# Ranking antibody variants against TBC1D23

The target is chicken TBC1 domain family member 23 (TBC1D23), or the portion of it shown here. Its site is a short loop carrying an asparagine, a lysine and an aspartate, together with the neighbouring helices. The binder is an antibody Fv, a pair of heavy-chain and light-chain variable domains.

Target sequence: QLPADLRAKVWKIALNVVGKGDSLASWDGCLDLPEQSIIHKDCQELIDRLSVPEDEKSVLLLDIESVITFYCKSRNVKYSSCLGWIHLLRPLVHLRLPRSDLYNCFYAIMNKYIPRDCFLKGRPFHLFRLLLQYHEPELCSFLDTKKMTPDSYALNWLGSLFSYYCSTEVTQAIWDGYLQQA

Starting design: VH: EVQLVQSGAEVKKPGESLKISCKGSGYSFQSYWIAWVRQMPGKGLEWMGMIYPDDESTYYSPSFQGQVTISADKSITTAYLQWSSLKASDTAMYYCARLDYGEYGYFDYWGQGTLVTVSS VL: DIVMTQTPLSSPVTLGQPASISCRSSQSLVVWEGNTYLSWLQQRPGQPPRLLIYKISNRFSGVPDRFSGSGAGTDFTLKISRVEAEDVGVYYCMQATHFPLTFGGGTKVEIK

Folding the sequences together gives this model.
Amino acid sequence: QLPADLRAKVWKIALNVVGKGDSLASWDGCLDLPEQSIIHKDCQELIDRLSVPEDEKSVLLLDIESVITFYCKSRNVKYSSCLGWIHLLRPLVHLRLPRSDLYNCFYAIMNKYIPRDCFLKGRPFHLFRLLLQYHEPELCSFLDTKKMTPDSYALNWLGSLFSYYCSTEVTQAIWDGYLQQA
Amino acid sequence: EVQLVQSGAEVKKPGESLKISCKGSGYSFQSYWIAWVRQMPGKGLEWMGMIYPDDESTYYSPSFQGQVTISADKSITTAYLQWSSLKASDTAMYYCARLDYGEYGYFDYWGQGTLVTVSS
Amino acid sequence: DIVMTQTPLSSPVTLGQPASISCRSSQSLVVWEGNTYLSWLQQRPGQPPRLLIYKISNRFSGVPDRFSGSGAGTDFTLKISRVEAEDVGVYYCMQATHFPLTFGGGTKVEIK
Repeated sequence: QLPADLRAKVWKIALNVVGKGDSLASWDGCLDLPEQSIIHKDCQELIDRLSVPEDEKSVLLLDIESVITFYCKSRNVKYSSCLGWIHLLRPLVHLRLPRSDLYNCFYAIMNKYIPRDCFLKGRPFHLFRLLLQYHEPELCSFLDTKKMTPDSYALNWLGSLFSYYCSTEVTQAIWDGYLQQA
Repeated sequence: EVQLVQSGAEVKKPGESLKISCKGSGYSFQSYWIAWVRQMPGKGLEWMGMIYPDDESTYYSPSFQGQVTISADKSITTAYLQWSSLKASDTAMYYCARLDYGEYGYFDYWGQGTLVTVSS
Repeated sequence: DIVMTQTPLSSPVTLGQPASISCRSSQSLVVWEGNTYLSWLQQRPGQPPRLLIYKISNRFSGVPDRFSGSGAGTDFTLKISRVEAEDVGVYYCMQATHFPLTFGGGTKVEIK
């Protein structure tokens, strides 16, 4: 487990974003997506749960909303609350990264670890069920009896890189080990 | 030693497609931006855009947005500049250059250039 | 877009004499928490560009100490203390502080 004061540096190296610079320099600064009010609301809810001084919350809110907005514009992707991006951002926000580093880390995570097309009935879900059946056959049988597929209970885990059901501290500990994998 | 080696000169007709390449070696290719720079005959340098090969982040100069495609294949340490339909005004020398944007903000290594000639 | 304006367009210089090239940006290259990414490049005849100076005043590795850079804000200068025959070529300033990245129009240094 990483010391908290080193975690930000280690994660930037592991995500290979140290040399990437200020990606938001290419952005026009406009928060003008059709879904912008949804982005704002989700970001506000995240900020409201953080233990930060009130005078820092408005700057942080702008940073997070800017990251999501620019990502959507850069990838031509429509934002939706159910994508779980707030849960991916939460461990990063606790690192207190500059906005450019926050964006670069988020982008790298989305690109390297969150494959959109693989979660429903894909290879990771199939392998997950086989491992579950081997290690916990009674649980696997129970889930099958309830007609719950791996994609119904694992989507939030894999889509949020395990952040969805874990505290920030637990998530960061998981990411400390996971992001250092080659 | 760091090297950027570009594909050879091209002679094309208007309307034809073209994809030129820039192969990097001697460094961690995926960890630096590769930019494309145009130099029209007798003119100065123009930044066209850049790509971060590791995660495929790609940015274009507004003057070139929609006119070219920049891509990379990190498994063969190669970046590409591509036209779907060449114009006579695309006749120019095209350079690739490595950008260390985090600490220094500079183009430290340049390819030898690819001359593209488009006859009208 | 940030316009980088270089003067002079041509600088004929006697061997061994100094040359001075000016670059002015259309807006400040100072940012609230960042580096001023102002570079100088040299392009010898028939060759690709070569980095000389980065972040206003730092010489790149292998660049002779006769090259120096200075400036702040919107006004930047490249100086060659004693021009040598190998210094013939076109010099460009470049900024990477703001998107899009932009080059100056170039200054031709030639021996008279």

Nothing here is measured in a lab: every structure and outcome is a computational prediction. Each trial modifies the best design so far, called the reference, and is compared with it. Residues are numbered sequentially along each chain, without an antibody numbering scheme.

## The target loop and its flanking helices

Trial 1 makes the heavy-chain substitutions Q30→S/Y59→L. Q30, in CDR-H1, grazes target N16, while Y59, in CDR-H2, rests against target S23, S26 and F70. Once both are made, the predicted interaction is about the same, so the reference stays. Heavy-chain S30 makes a backbone hydrogen bond to target N16, and heavy-chain Y101 reaches target D22, but the leucine only skims the two serines. Small gains and losses may cancel.

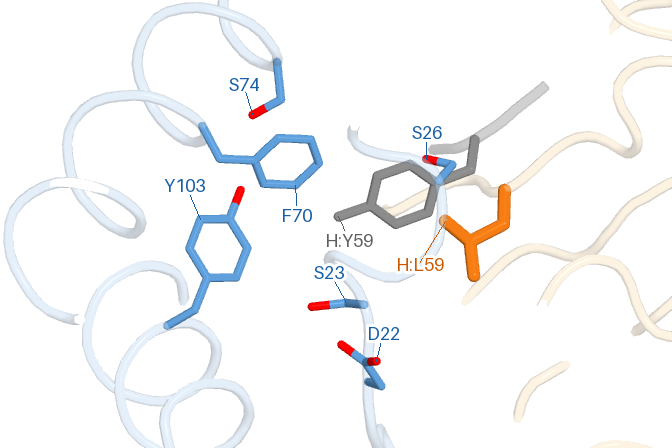
Heavy-chain Y59→L, with the old side chain in gray, the new one in orange, and target residues including S23, S26 and F70 in blue. The close-ups each come from a single predicted structure, whose polar contacts are dashed; the text goes by what most predictions agree on, which may be fewer bonds.

Trial 2 pairs heavy-chain G102→S with light-chain F99→H. The glycine, in CDR-H3, forms a backbone-to-backbone hydrogen bond with target G19, and the phenylalanine, in CDR-L3, lies against target A25 and S26. The computed result is far weaker binding. No reliable pose emerges. Serine may crowd the close backbone approach, or histidine may pack less well, but this trial cannot separate the two.

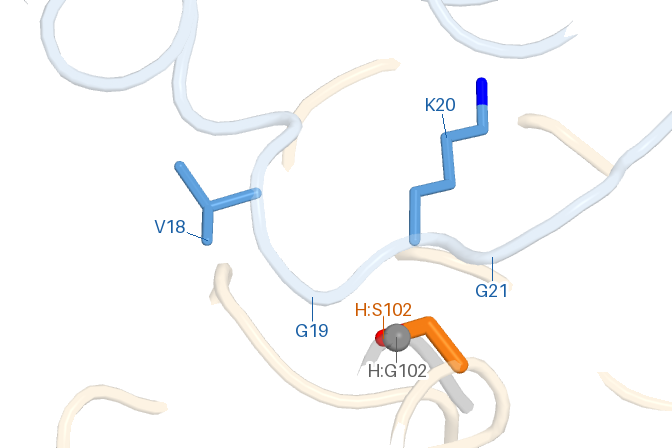
Heavy-chain G102→S beside target V18, G19, K20 and G21.

Trial 3 is heavy-chain D55→M, in CDR-H2. The aspartate forms a salt bridge with target K20 and contacts target Y107 and N111. In this model, the substitution appears to leave the antibody far worse at binding. Its placement becomes too uncertain to interpret. Methionine is uncharged, so losing the salt bridge is a likely cause.

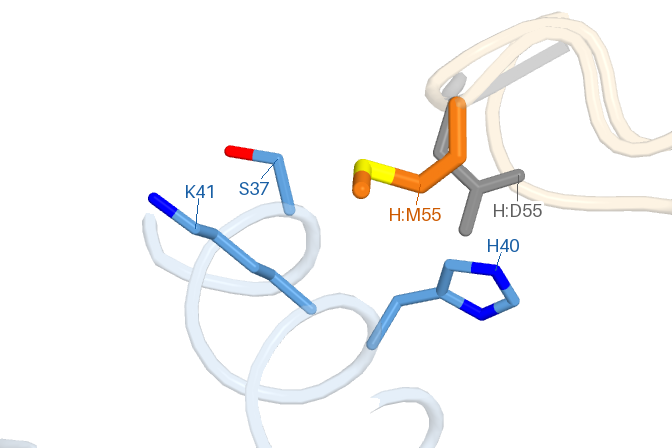
Heavy-chain D55→M with target S37, H40 and K41, the old binder overlaid on the new pose.

Trial 4 combines heavy-chain Q30→T/S57→D. The glutamine brushes target N16, while the serine, in CDR-H2, hydrogen-bonds to target K20 and touches target Y107. With both in place, the predicted interaction is strengthened, and this variant becomes the reference. Heavy-chain D57 forms salt bridges with target K20 and R75. Heavy-chain T30 gains a backbone hydrogen bond to target N16, as heavy-chain D54 loses its own bond to that residue. An acid between two positive charges plausibly helps, although neither substitution is tested alone.

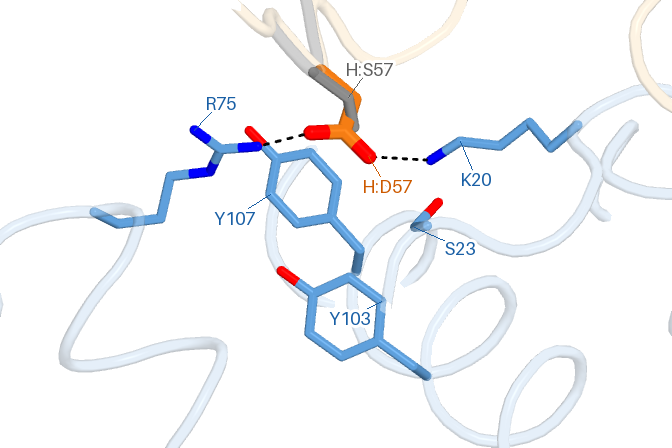
Heavy-chain S57→D among target K20, R75 and Y107.

Trial 5 makes heavy-chain D57→S/G102→S, changing the aspartate that pairs with target K20 and R75 and the glycine that bonds to target G19. Binding is computed to be far weaker, and the complex has no dependable arrangement. Serine at heavy-chain 57 is tolerated in the starting design, so suspicion falls on G102→S, shared with trial 2. That backbone may need glycine's small size or flexibility, though this remains an inference.

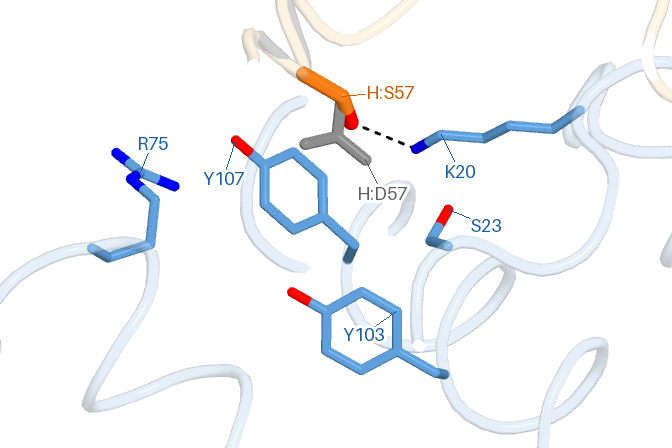
Heavy-chain D57→S with target K20, R75 and Y107.

## Heavy-chain aromatics around target K20 and S23

Trial 6 is heavy-chain W33→Y, in CDR-H1. The tryptophan lies along target K20 and hydrogen-bonds to its backbone. As modelled, the antibody seems no better or worse at binding, and tryptophan stays. Tyrosine keeps the packing but loses the bond. Elsewhere some packing shifts, and heavy-chain D54 and Y59 gain hydrogen bonds to target N16 and S23 respectively, which may compensate.

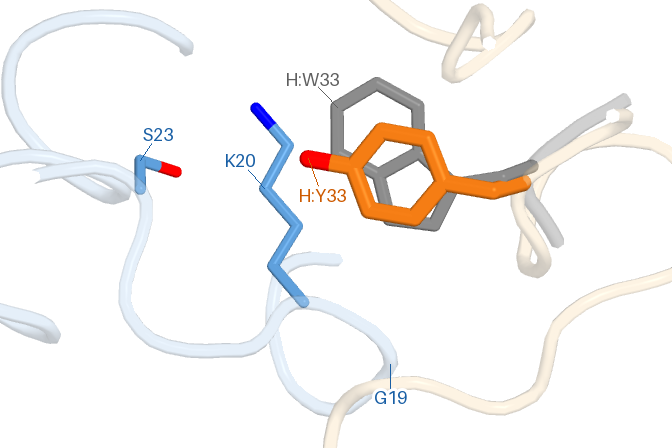
Heavy-chain W33→Y near target G19, K20 and S23.

Trial 7 tries heavy-chain D57→S/Y101→P. The aspartate bridges to target K20 and R75, while the tyrosine, in CDR-H3, lightly touches target G19, K20 and G21. Once these are made, the predicted interaction is severely undermined. There is no trustworthy pose from which to read contacts. Proline could distort the backbone beside heavy-chain G102, but its effect cannot be separated from the loss of the acid.

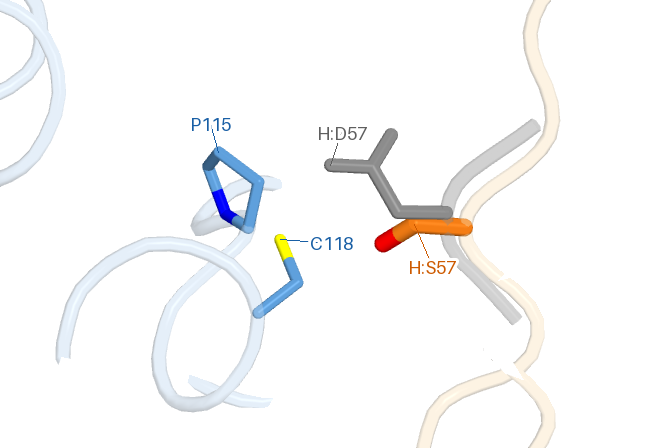
Heavy-chain D57→S with target P115 and C118, the old binder overlaid on the new pose.

Trial 8 is heavy-chain Y52→D, in CDR-H2. The tyrosine hydrogen-bonds to the backbone of target N16 and leans on target K20. The calculation gives far weaker binding, with no clear docking position. Aspartate is probably too short to replace either contact, and it adds charge to an already acidic loop. A nearby lysine does not make every position suitable for an acid.

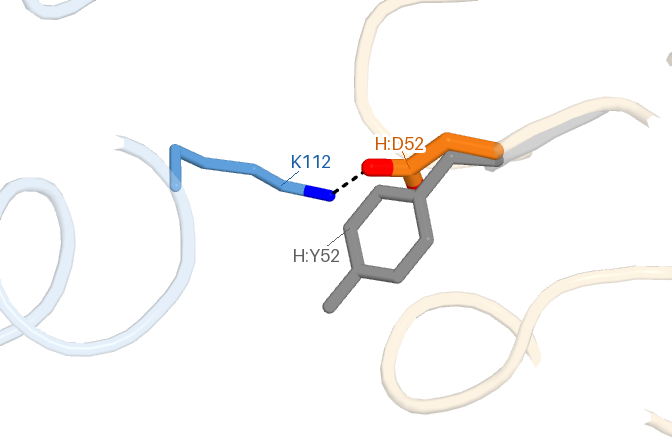
Heavy-chain Y52→D with target K112, the old binder superimposed on the new pose.

Trial 9 makes heavy-chain Y59→R, replacing a ring that sits against target S23 and F70. In this model, the antibody appears better at binding, and the substitution is carried forward. Arginine keeps the contact with target F70 and hydrogen-bonds to both the backbone and side chain of target S23. Heavy-chain Y52 also reaches target G19, and heavy-chain D54 regains its bond to target N16. These gains seem to outweigh placing a positive charge near target K20. The leucine of trial 1 has no such hydrogen-bonding groups.

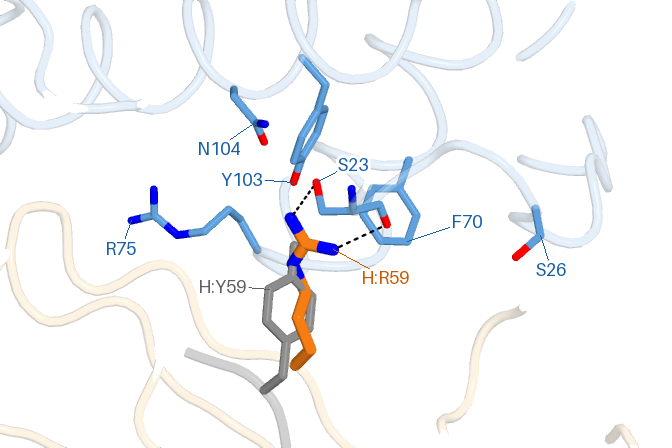
Heavy-chain Y59→R beside target S23, S26 and F70.

## The light-chain edge

Trial 10 is light-chain V31→I, in CDR-L1, where valine makes no consistent target contact. With isoleucine in place, the predicted interaction is essentially preserved, and the reference is unchanged. The longer side chain reaches target A25 and S26, and light-chain N35 bonds to target D22. Heavy-chain Y101 loses its packing against target K20, possibly offsetting those additions.

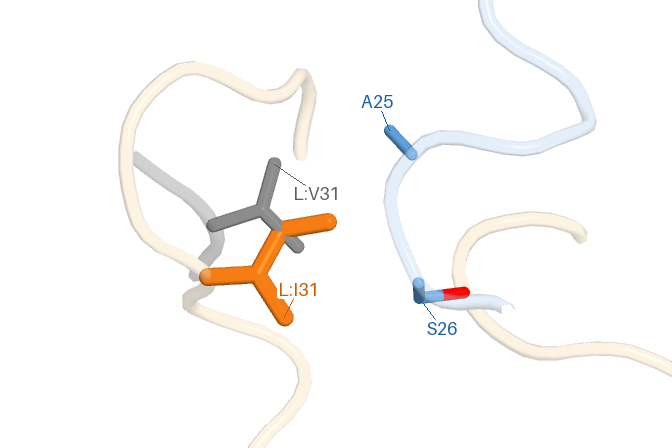
Light-chain V31→I next to target A25 and S26.

Trial 11 replaces the same unengaged valine through light-chain V31→H. Computed binding is tighter, making this the new reference. Histidine both touches and hydrogen-bonds to target D22, while heavy-chain R59 adds a bond to target S26. Compared with isoleucine, this suggests that a polar partner for the aspartate is worth more here than extra hydrophobic surface.

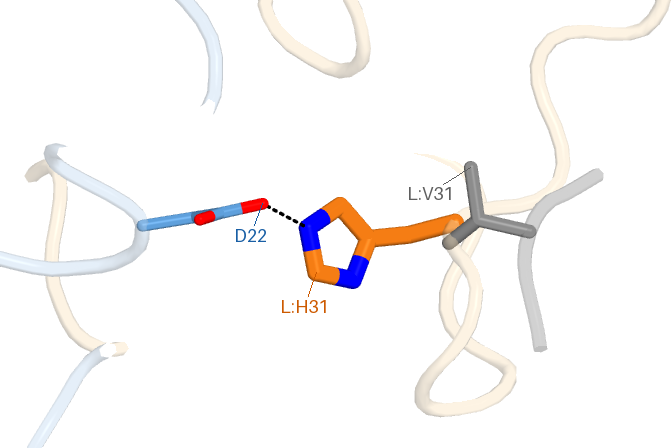
Light-chain V31→H with target D22, the old binder overlaid on the new pose.

## Along the loop from target K20 to S23

Trial 12 is heavy-chain W33→R, replacing the tryptophan that covers target K20 and bonds to its backbone. The modelled antibody appears slightly worse at binding, so tryptophan remains. Arginine keeps both contacts and adds a hydrogen bond to target S23. However, heavy-chain R59 trades its bond to that serine's backbone for others, and heavy-chain D54 loses packing against target N16 and K112. Since tyrosine is tolerated, an uncharged ring may fit this spot better.

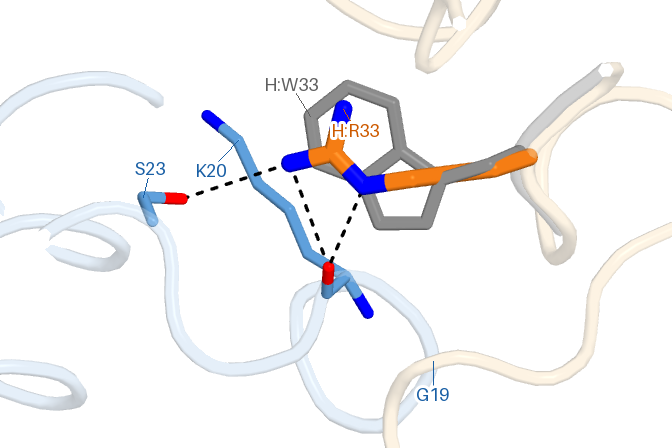
Heavy-chain W33→R near target G19, K20 and S23.

Trial 13, heavy-chain D57→E, lengthens the acid that pairs with target K20 and rests on target Y107. After the change, the predicted interaction holds about level, and aspartate is kept. Glutamate retains the salt bridge and adds a hydrogen bond to target Y103, while some neighbouring packing is lost. Charge seems to matter more than length here.

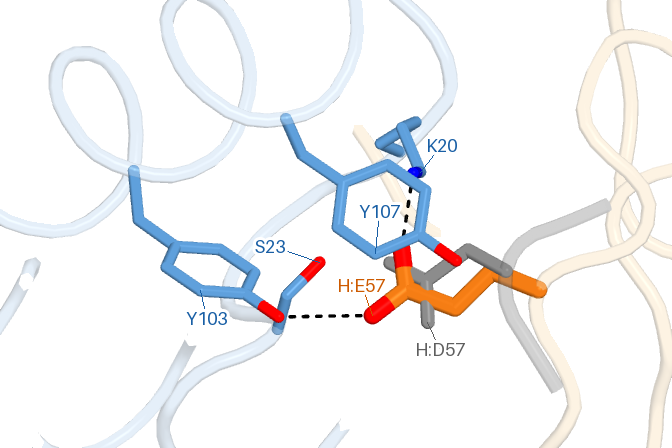
Heavy-chain D57→E among target K20, Y103 and Y107.

Trial 14 is light-chain W32→H, in CDR-L1, where tryptophan hydrogen-bonds to target D22. The computed outcome is slightly tighter binding, and histidine is adopted. It bonds to the same aspartate, so the contacts do not explain the small gain.

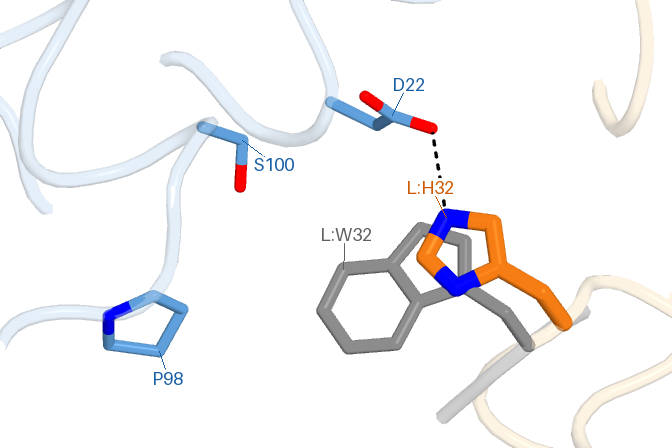
Light-chain W32→H with target D22, P98 and S100.

## The whole interface

The best design carries heavy-chain Q30→T/S57→D/Y59→R and light-chain V31→H/W32→H. It ranks far above the start, with a confidently predicted interface.

Final design: VH: EVQLVQSGAEVKKPGESLKISCKGSGYSFTSYWIAWVRQMPGKGLEWMGMIYPDDEDTRYSPSFQGQVTISADKSITTAYLQWSSLKASDTAMYYCARLDYGEYGYFDYWGQGTLVTVSS VL: DIVMTQTPLSSPVTLGQPASISCRSSQSLVHHEGNTYLSWLQQRPGQPPRLLIYKISNRFSGVPDRFSGSGAGTDFTLKISRVEAEDVGVYYCMQATHFPLTFGGGTKVEIK

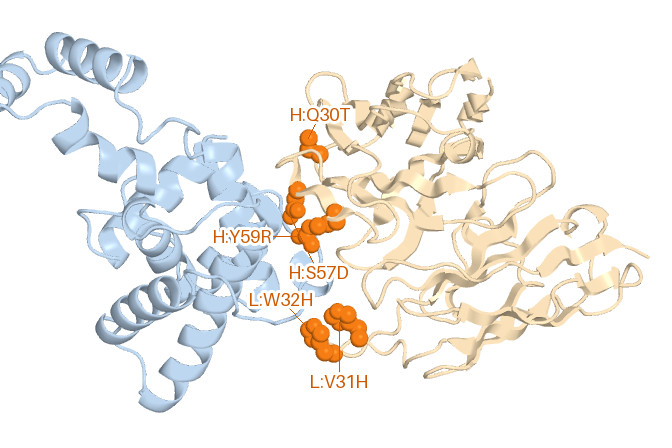
The final complex, with the target in pale blue, the binder in pale orange and side chains that differ from the start as orange spheres.

The predictions favor a binder that surrounds target K20, with acids at heavy-chain 55 and 57 for its charge and aromatic rings at heavy-chain 33, 52 and 101 for packing. Either acid serves at 57, and tryptophan or tyrosine at 33. Heavy-chain G102 holds the loop's backbone, while heavy-chain T30, S31 and D54 bond to target N16, the last also pairing with target K112.

Farther along, they favor hydrogen-bonding side chains: arginine at heavy-chain 59 for target S23 and S26, and histidines at light-chain 31 and 32 for target D22. Light-chain F99 covers the adjacent helix.

They argue most clearly against replacing heavy-chain D55 with methionine or Y52 with aspartate, and mildly against arginine at heavy-chain 33. Heavy-chain P101 and S102 and light-chain H99 also merit caution, though each appears only in paired substitutions.